Reshaping a nanobody against excinuclease ABC subunit C

A tryptophan on a helix marked the site where a nanobody met its target, bacterial excinuclease ABC subunit C. The site also included a strand, neighbouring loops and several charged side chains.

Target sequence: MFYVYILQSQKDKGLYIGYTNNLKKRIKEHQSGQVFATKGRSPMKLIHYQGFLSQKDALETEKYLKTTRGWERIHRMLNNTLK

Starting nanobody: QVQLVESGGGLVQAGGSLRLSCAASGRTSSLQLMGWFRQAQGKEREFVATIERSGGNTYYTNSVKGRFTISRDDATNTVYLQMNSLKPEDTAIYYCAAGHFLSDNGGSDESDYAYWGQGTQVTVSS

Co-folded model of the target and the binder:
């Protein structure tokens, strides 16, 4: 199973999108300050994830979510979380 | 929803300096990355530099480290690229880019950016 996930910084409210085949381990790495891109923005909250059988589908979804249309979908889908 | 406008390009002699500006307008509060890419004639577009919104972290491609400095003015939503010690190899069209998210790529991949400017020409004569 391959995962695309979204974290929100509780410090600055900014969003991070990541990809992993081990979601629990990757989230622990973010929360323990082991990920350079997010260590200065802690604490990071997991707000969404999607699971895929295909690695290619997961990677294409991560790329899509970083587009303008993907950003709009995230805000619509997570409207209550991102209020 | 975000528009990017570059300025500051031109012709300069080798060893000289230029400062590029990129003004962002529209829904800019959601942007997490702004950066610069460049494309020389006959080559693929390549990463130059990026700056994160929070924390001010900056990243540079190796060939420009020590010569180029990226900076940001939050009040005007403008990103600058100060280019010093310019070489003929720096000749390219320079594109401003902006993205909504941080990711594992750290801003060095075009896929991190949702919005692109039209580009500004920088020509460095020998």
């Amino acid at each position: 199973m391959f995962y695309v996930y979204i974290l929100q910084s509780q410090k600055d409210k900014g969003l991070y999108i990541g990809y992993t085949n081990n979601l629990k381990k990757r989230i622990k790495e973010h929360q323990s300050g082991q990920v350079f891109a997010t260590k200065g923005r802690s604490p990071m909250k997991l707000i969404h994830y999607q699971g895929f059988l295909s690695q290619k589908d997961a990677l294409e979804t991560e790329k899509y979510l970083k587009t303008t249309r993907g950003w709009e979908r995230i805000h619509r889908m997570l409207n209550n979380t991102l209020k | 929803q975000v528009q990017l406008v570059e300025s500051g390009g031109g012709l300069v002699q080798a060893g000289g300096s230029l400062r590029l500006s990129c003004a962002a307008s529209g829904r800019t509060s959601s942007l997490q990355l702004m950066g610069w890419f460049r494309q020389a004639q006959g080559k693929e577009r390549e990463f130059v530099a990026t700056i994160e919104r929070s924390g001010g972290n900056t990243y540079y491609t190796n060939s420009v480290k020590g010569r180029f400095t990226i900076s940001r003015d939050d009040a005007t939503n403008t990103v600058y690229l100060q280019m010093n010690s310019l070489k003929p190899e720096d000749t390219a069209i320079y594109y401003c880019a902006a993205g909504h998210f941080l990711s594992d790529n750290g801003g060095s991949d075009e896929s991190d950016y949702a919005y692109w400017g039209q580009g500004t020409q920088v020509t460095v004569s020998s």

Every structure and effect on binding described here was computed, not measured. Residues are numbered sequentially along each chain, without an antibody scheme. Each design was compared with its parent, the best nanobody up to that point.

The first design combined H100I and S111Q in CDR3, and predicted affinity decreased sharply. H100 had packed against target W71 and hydrogen-bonded to it, while S111 had only grazed target K63 and K66. Isoleucine cannot make that bond, but no reliable pose emerged to show what had happened.

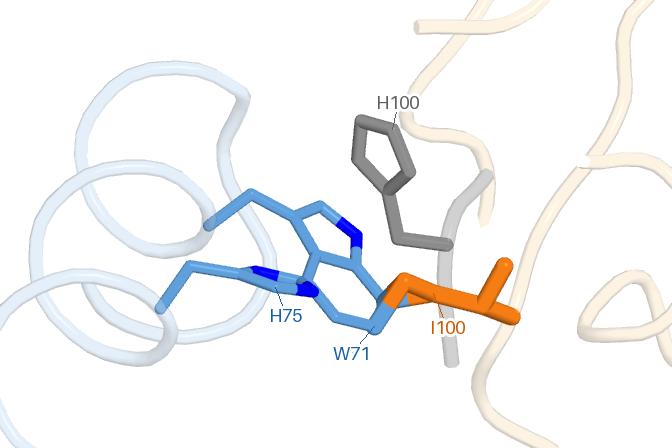
H100I, with the old side chain in gray, the new one in orange, and target W71 and H75 in blue. Each close-up shows one of several predicted models, with close polar atoms joined by dashes; the text goes by what most predictions agree on, which may be fewer bonds.

H100R with S111D also brought a large decrease in predicted affinity. A long, charged arginine replaced the compact ring beside target W71 and may have fitted poorly there. The complex was too uncertain to assign contacts to either new residue.

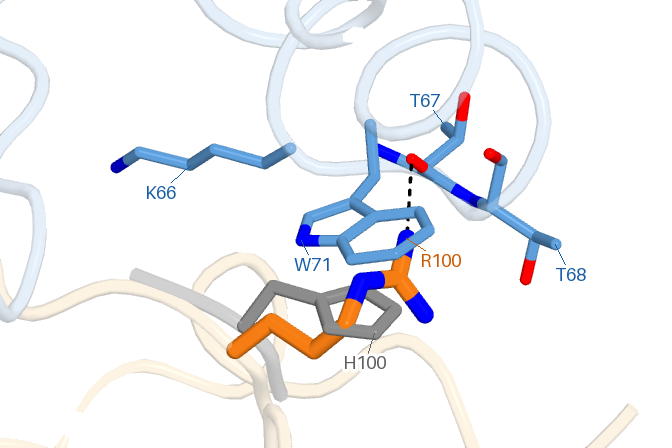
H100R beside target K66, T67, T68 and W71.

Pairing Q32H in CDR1 with Y115F in CDR3 decreased predicted affinity. Q32 had hydrogen-bonded to target R41, whereas histidine merely brushed target D12 and G14. Phenylalanine, lacking the tyrosine hydroxyl, lost the hydrogen bond and most of the packing with target T68. A backbone bond between binder L102 and target I17 also disappeared, suggesting a wider loosening.

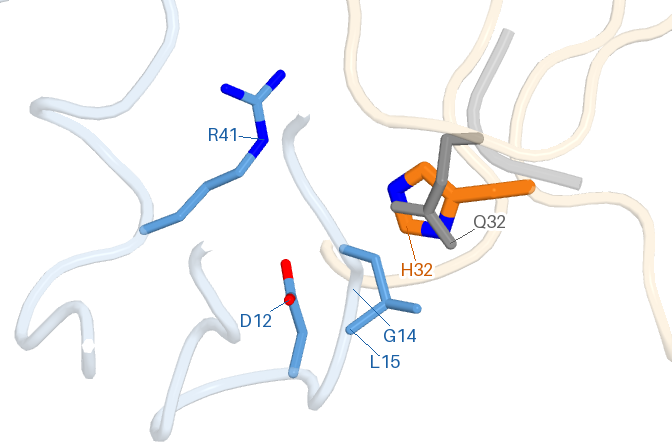
Q32H with target D12, G14, L15 and R41.

With S54R in CDR2 and G106L in CDR3, predicted affinity increased greatly. Arginine kept the serine's packing against target D12 but not its hydrogen bond. G106 had made no steady contact, whereas leucine lay against F36 and A37 in a target loop. Covering that nonpolar patch plausibly helped, although the substitutions were not tested separately. Both were carried forward in the new parent.

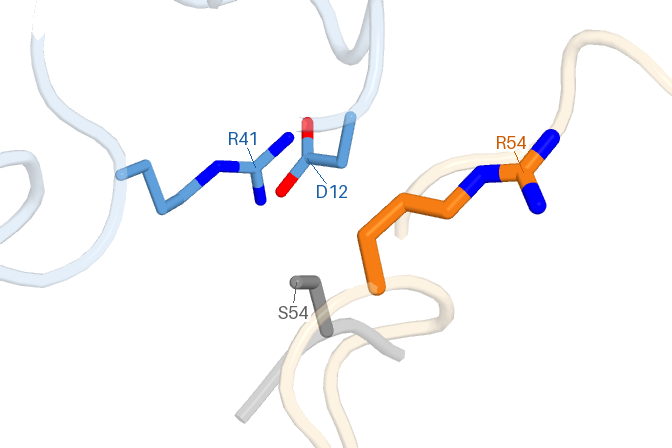
S54R near target D12 and R41.

G55L in CDR2 and S103V in CDR3 left predicted affinity essentially unchanged. Leucine reached target G40 and R41 where glycine had made no lasting contact, and valine, like serine, only skimmed the target. Binder L102 lost its packing against target A37, perhaps offsetting the gain. The parent was retained.

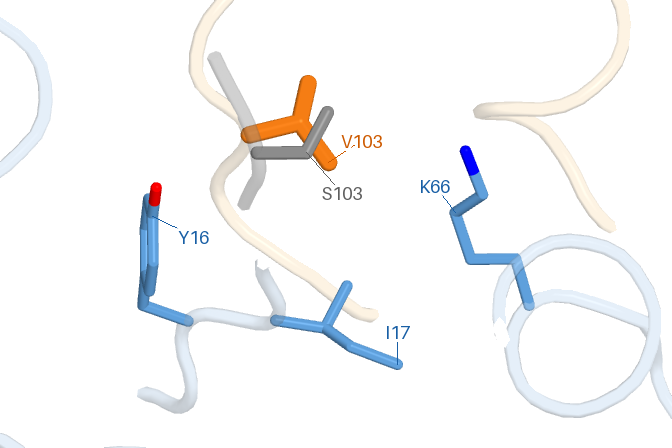
S103V beside target Y16, I17 and K66.

The CDR3 substitutions F101D and D104N decreased predicted affinity steeply. F101 had nestled among target I6, L15, I17, K66 and W71, while D104 had formed a hydrogen bond with target Y16 and a salt bridge with target R26. No dependable pose remained. Placing a charge in a largely hydrophobic pocket and removing one from an ion pair were both likely costs.

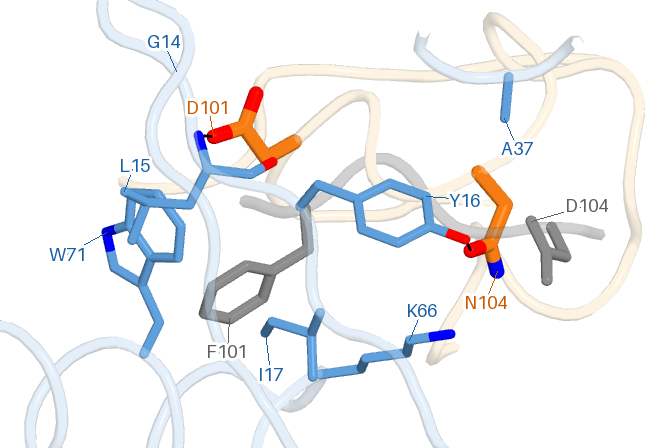
F101D and D104N with target G14, L15, Y16, I17, A37, K66 and W71.

At the same positions, F101M and D104L caused a large decrease in predicted affinity. Methionine preserved hydrophobic character but not the flat ring, and the leucine side chain could make neither of aspartate's polar interactions. The nanobody could not be placed reliably, and the two effects could not be separated.

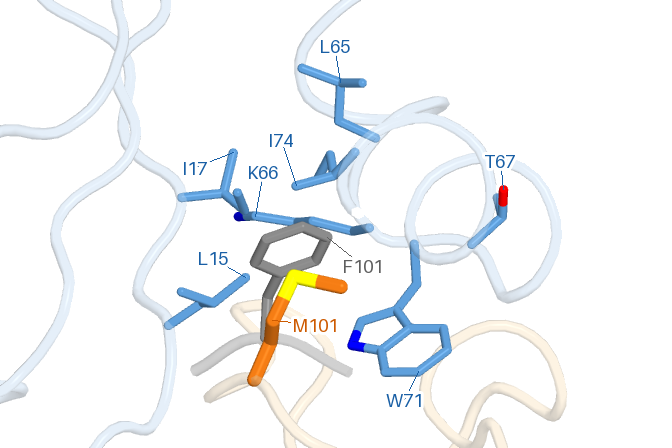
F101M among target L15, I17, L65, K66, T67, W71 and I74.

When S103W was combined with D104Y, predicted affinity decreased greatly. Two bulky rings replaced small side chains beside the target strand carrying Y16 and I17, and the charge that had paired with target R26 was gone. Crowding may have contributed, but the modelled arrangement was too uncertain to tell.

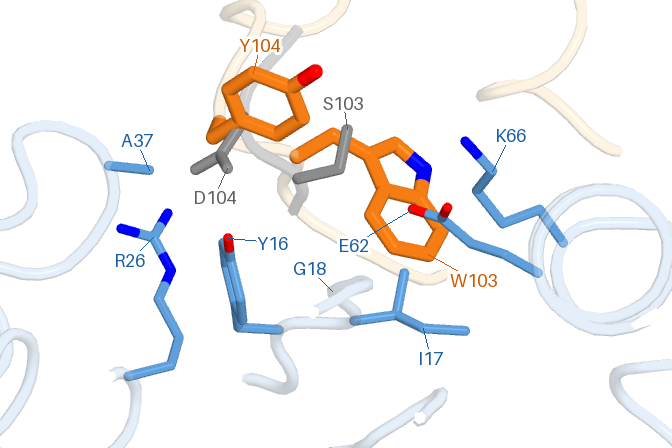
S103W and D104Y laid onto the parent's pose, with target Y16, I17, G18, R26, A37, E62 and K66.

A design carrying R53W in CDR2 and H100L in CDR3 showed decreased predicted affinity. Binder position 53 made no steady contact before or after. Leucine kept the packing against target W71 and added target T68. Elsewhere, binder F101 exchanged target I6 for I74, and binder L102 lost target A37. These mixed changes did not clearly explain the decrease.

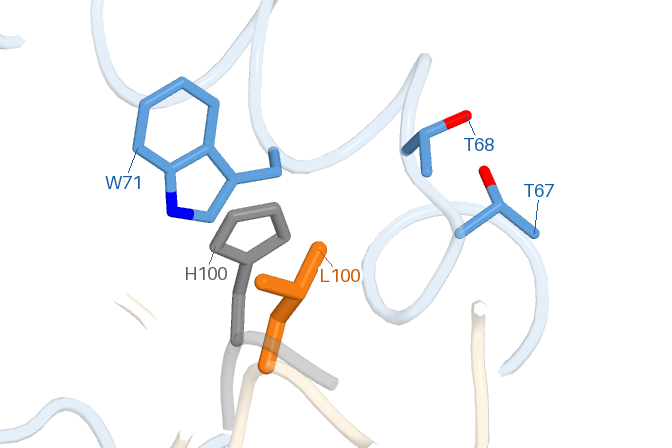
H100L beside target T67, T68 and W71.

N105W and Y115T, both in CDR3, decreased predicted affinity. N105 had lightly touched target K66, and tryptophan found no steady partner. Threonine scarcely reached target T68, against which tyrosine had packed. Binder R54 also came close to target R41, which may have added repulsion between like charges.

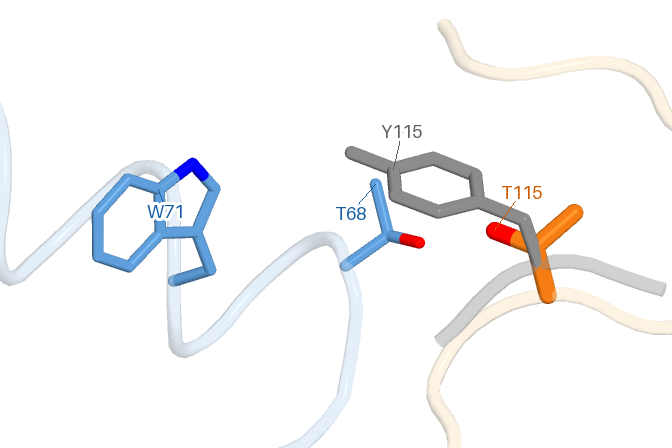
Y115T with target T68 and W71.

Combining S30P in CDR1 with D104Y produced a large decrease in predicted affinity. Proline lost the serine's packing against target W71. Tyrosine only grazed target Y16 and I17, giving up the hydrogen bond to Y16 and the salt bridge with target R26. New contacts from binder R53 and N57 apparently did not compensate.

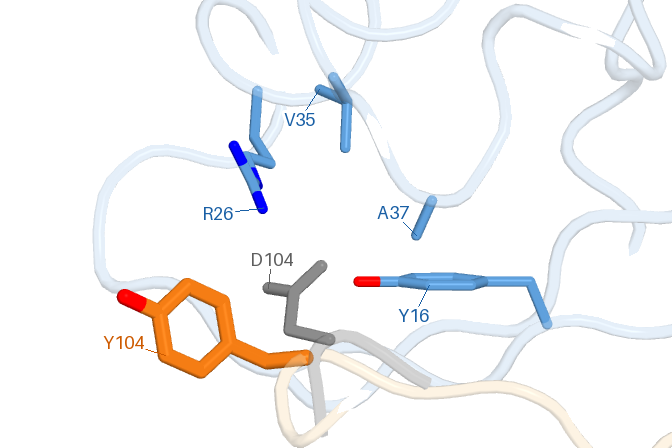
D104Y near target Y16, R26, V35 and A37.

E52D in CDR2 and S111D in CDR3 increased predicted affinity. The shorter acid at position 52 preserved a salt bridge with target R41. D111 kept the serine's packing against target K63 and added a salt bridge to that lysine, a plausible source of the gain. This suggested that H100R had been the liability in its earlier pairing with S111D, although the parent differed. E52D and S111D both entered the parent.

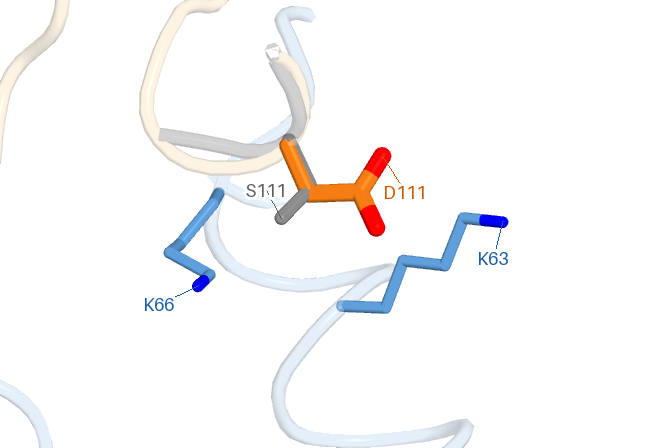
S111D beside target K63 and K66.

With L106F and Y113F in CDR3, predicted affinity decreased sharply. F106 packed against target F36 and A37 as leucine had, while F113 lost a faint contact with target K66. Binder Q32, F101 and L102 each lost some packing, though other contacts formed. The larger ring at 106 may have shifted the fit, but the contacts did not account for so large a decrease.

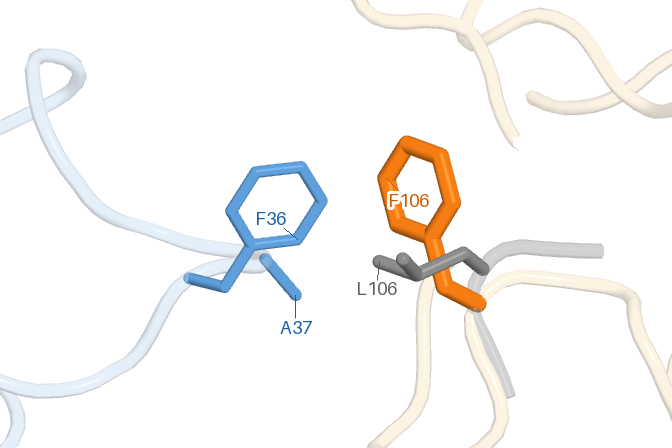
L106F with target F36 and A37.

H100W together with D104Q decreased predicted affinity. Tryptophan retained contact with target W71 and added packing and a hydrogen bond to target T68. Q104 made a backbone hydrogen bond to target Y16 but no salt bridge with target R26, and binder A114 lost its backbone bond to target T68. Those losses may have outweighed the additions.

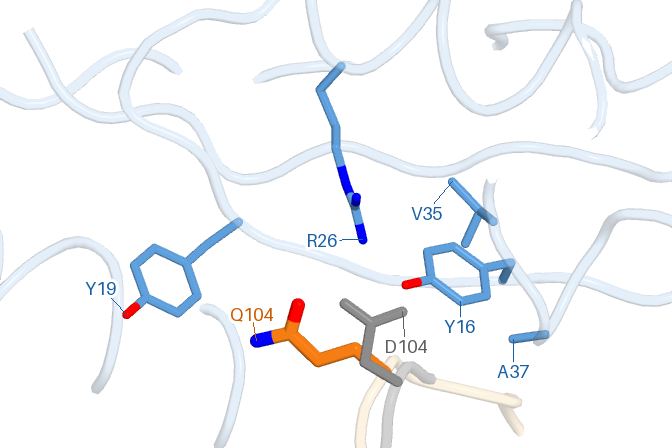
D104Q among target Y16, Y19, R26, V35 and A37.

Introducing G55A and F101V led to a steep decrease in predicted affinity. Alanine packed against target R41, which glycine had only brushed. Valine still met target L15, I17 and K66, and added Y16, but no longer reached I6 or W71. Hydrogen bonds from binder Q32 and L102 to the backbone of target L15 also vanished, suggesting that an underfilled pocket had unsettled the strand pairing.

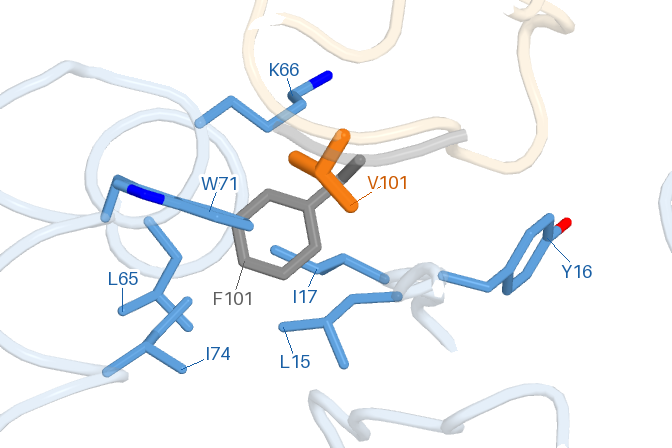
F101V with target L15, Y16, I17, L65, K66, W71 and I74.

G55L paired with L102F in CDR3 made no appreciable difference to predicted affinity. L55 turned glancing contacts with target D12 and R41 into packing. F102 kept the backbone bonds to target L15 and I17 and spread beyond target A37 onto G14, L15, Y16, T38 and R41. The backbone pairing perhaps mattered more here than extra side-chain contact. Neither substitution was kept.

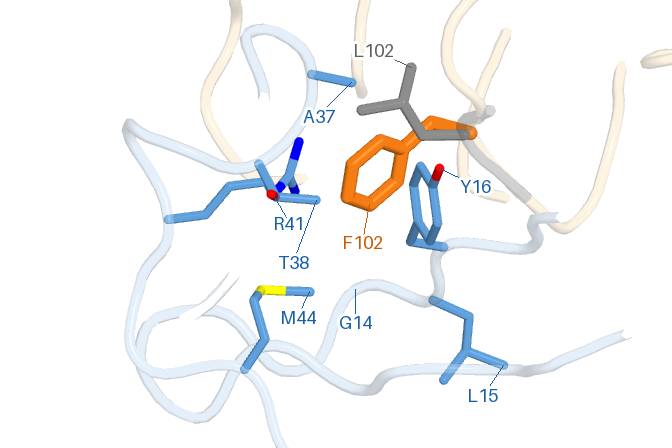
L102F among target G14, L15, Y16, A37, T38, R41 and M44.

The best design overall carried E52D, S54R, G106L and S111D. Its interface was modelled with confidence, and its predicted affinity was far above that of the starting nanobody.

Final nanobody: QVQLVESGGGLVQAGGSLRLSCAASGRTSSLQLMGWFRQAQGKEREFVATIDRRGGNTYYTNSVKGRFTISRDDATNTVYLQMNSLKPEDTAIYYCAAGHFLSDNLGSDEDDYAYWGQGTQVTVSS

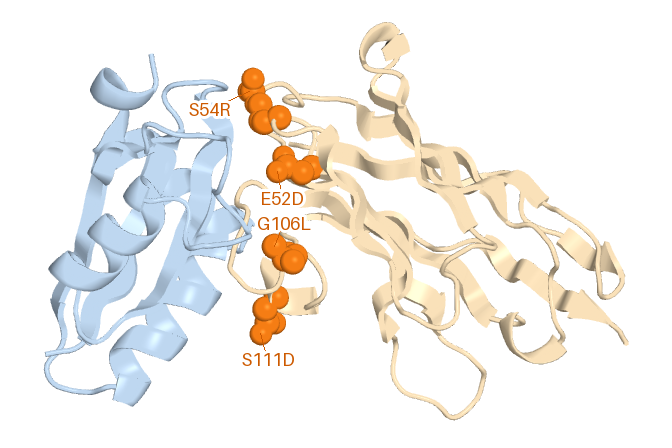
The final complex, with the target in pale blue, the nanobody in pale orange, and side chains that differ from the start as orange spheres.

Against this target, the predictions favored an interface carried mainly by CDR3. At its centre, binder F101 filled the hydrophobic pocket beside target W71, and the backbone of binder position 102, whether leucine or phenylalanine, paired with the target strand. Leucine at 106 covered target F36 and A37. Around these contacts, acids met the target's basic residues: binder D52, D104, D111 and D112 paired with target R41, R26, K63 and K66, respectively.

The predictions also favored keeping binder Q32 for its hydrogen bonding, and H100 and Y115 for their packing against target W71 and T68. They disfavored designs that removed the ring at 101 or the charge at 104, and extra bulk at 55 or 102 brought no evident benefit. Because substitutions always came in pairs, these preferences for individual positions remained inferences.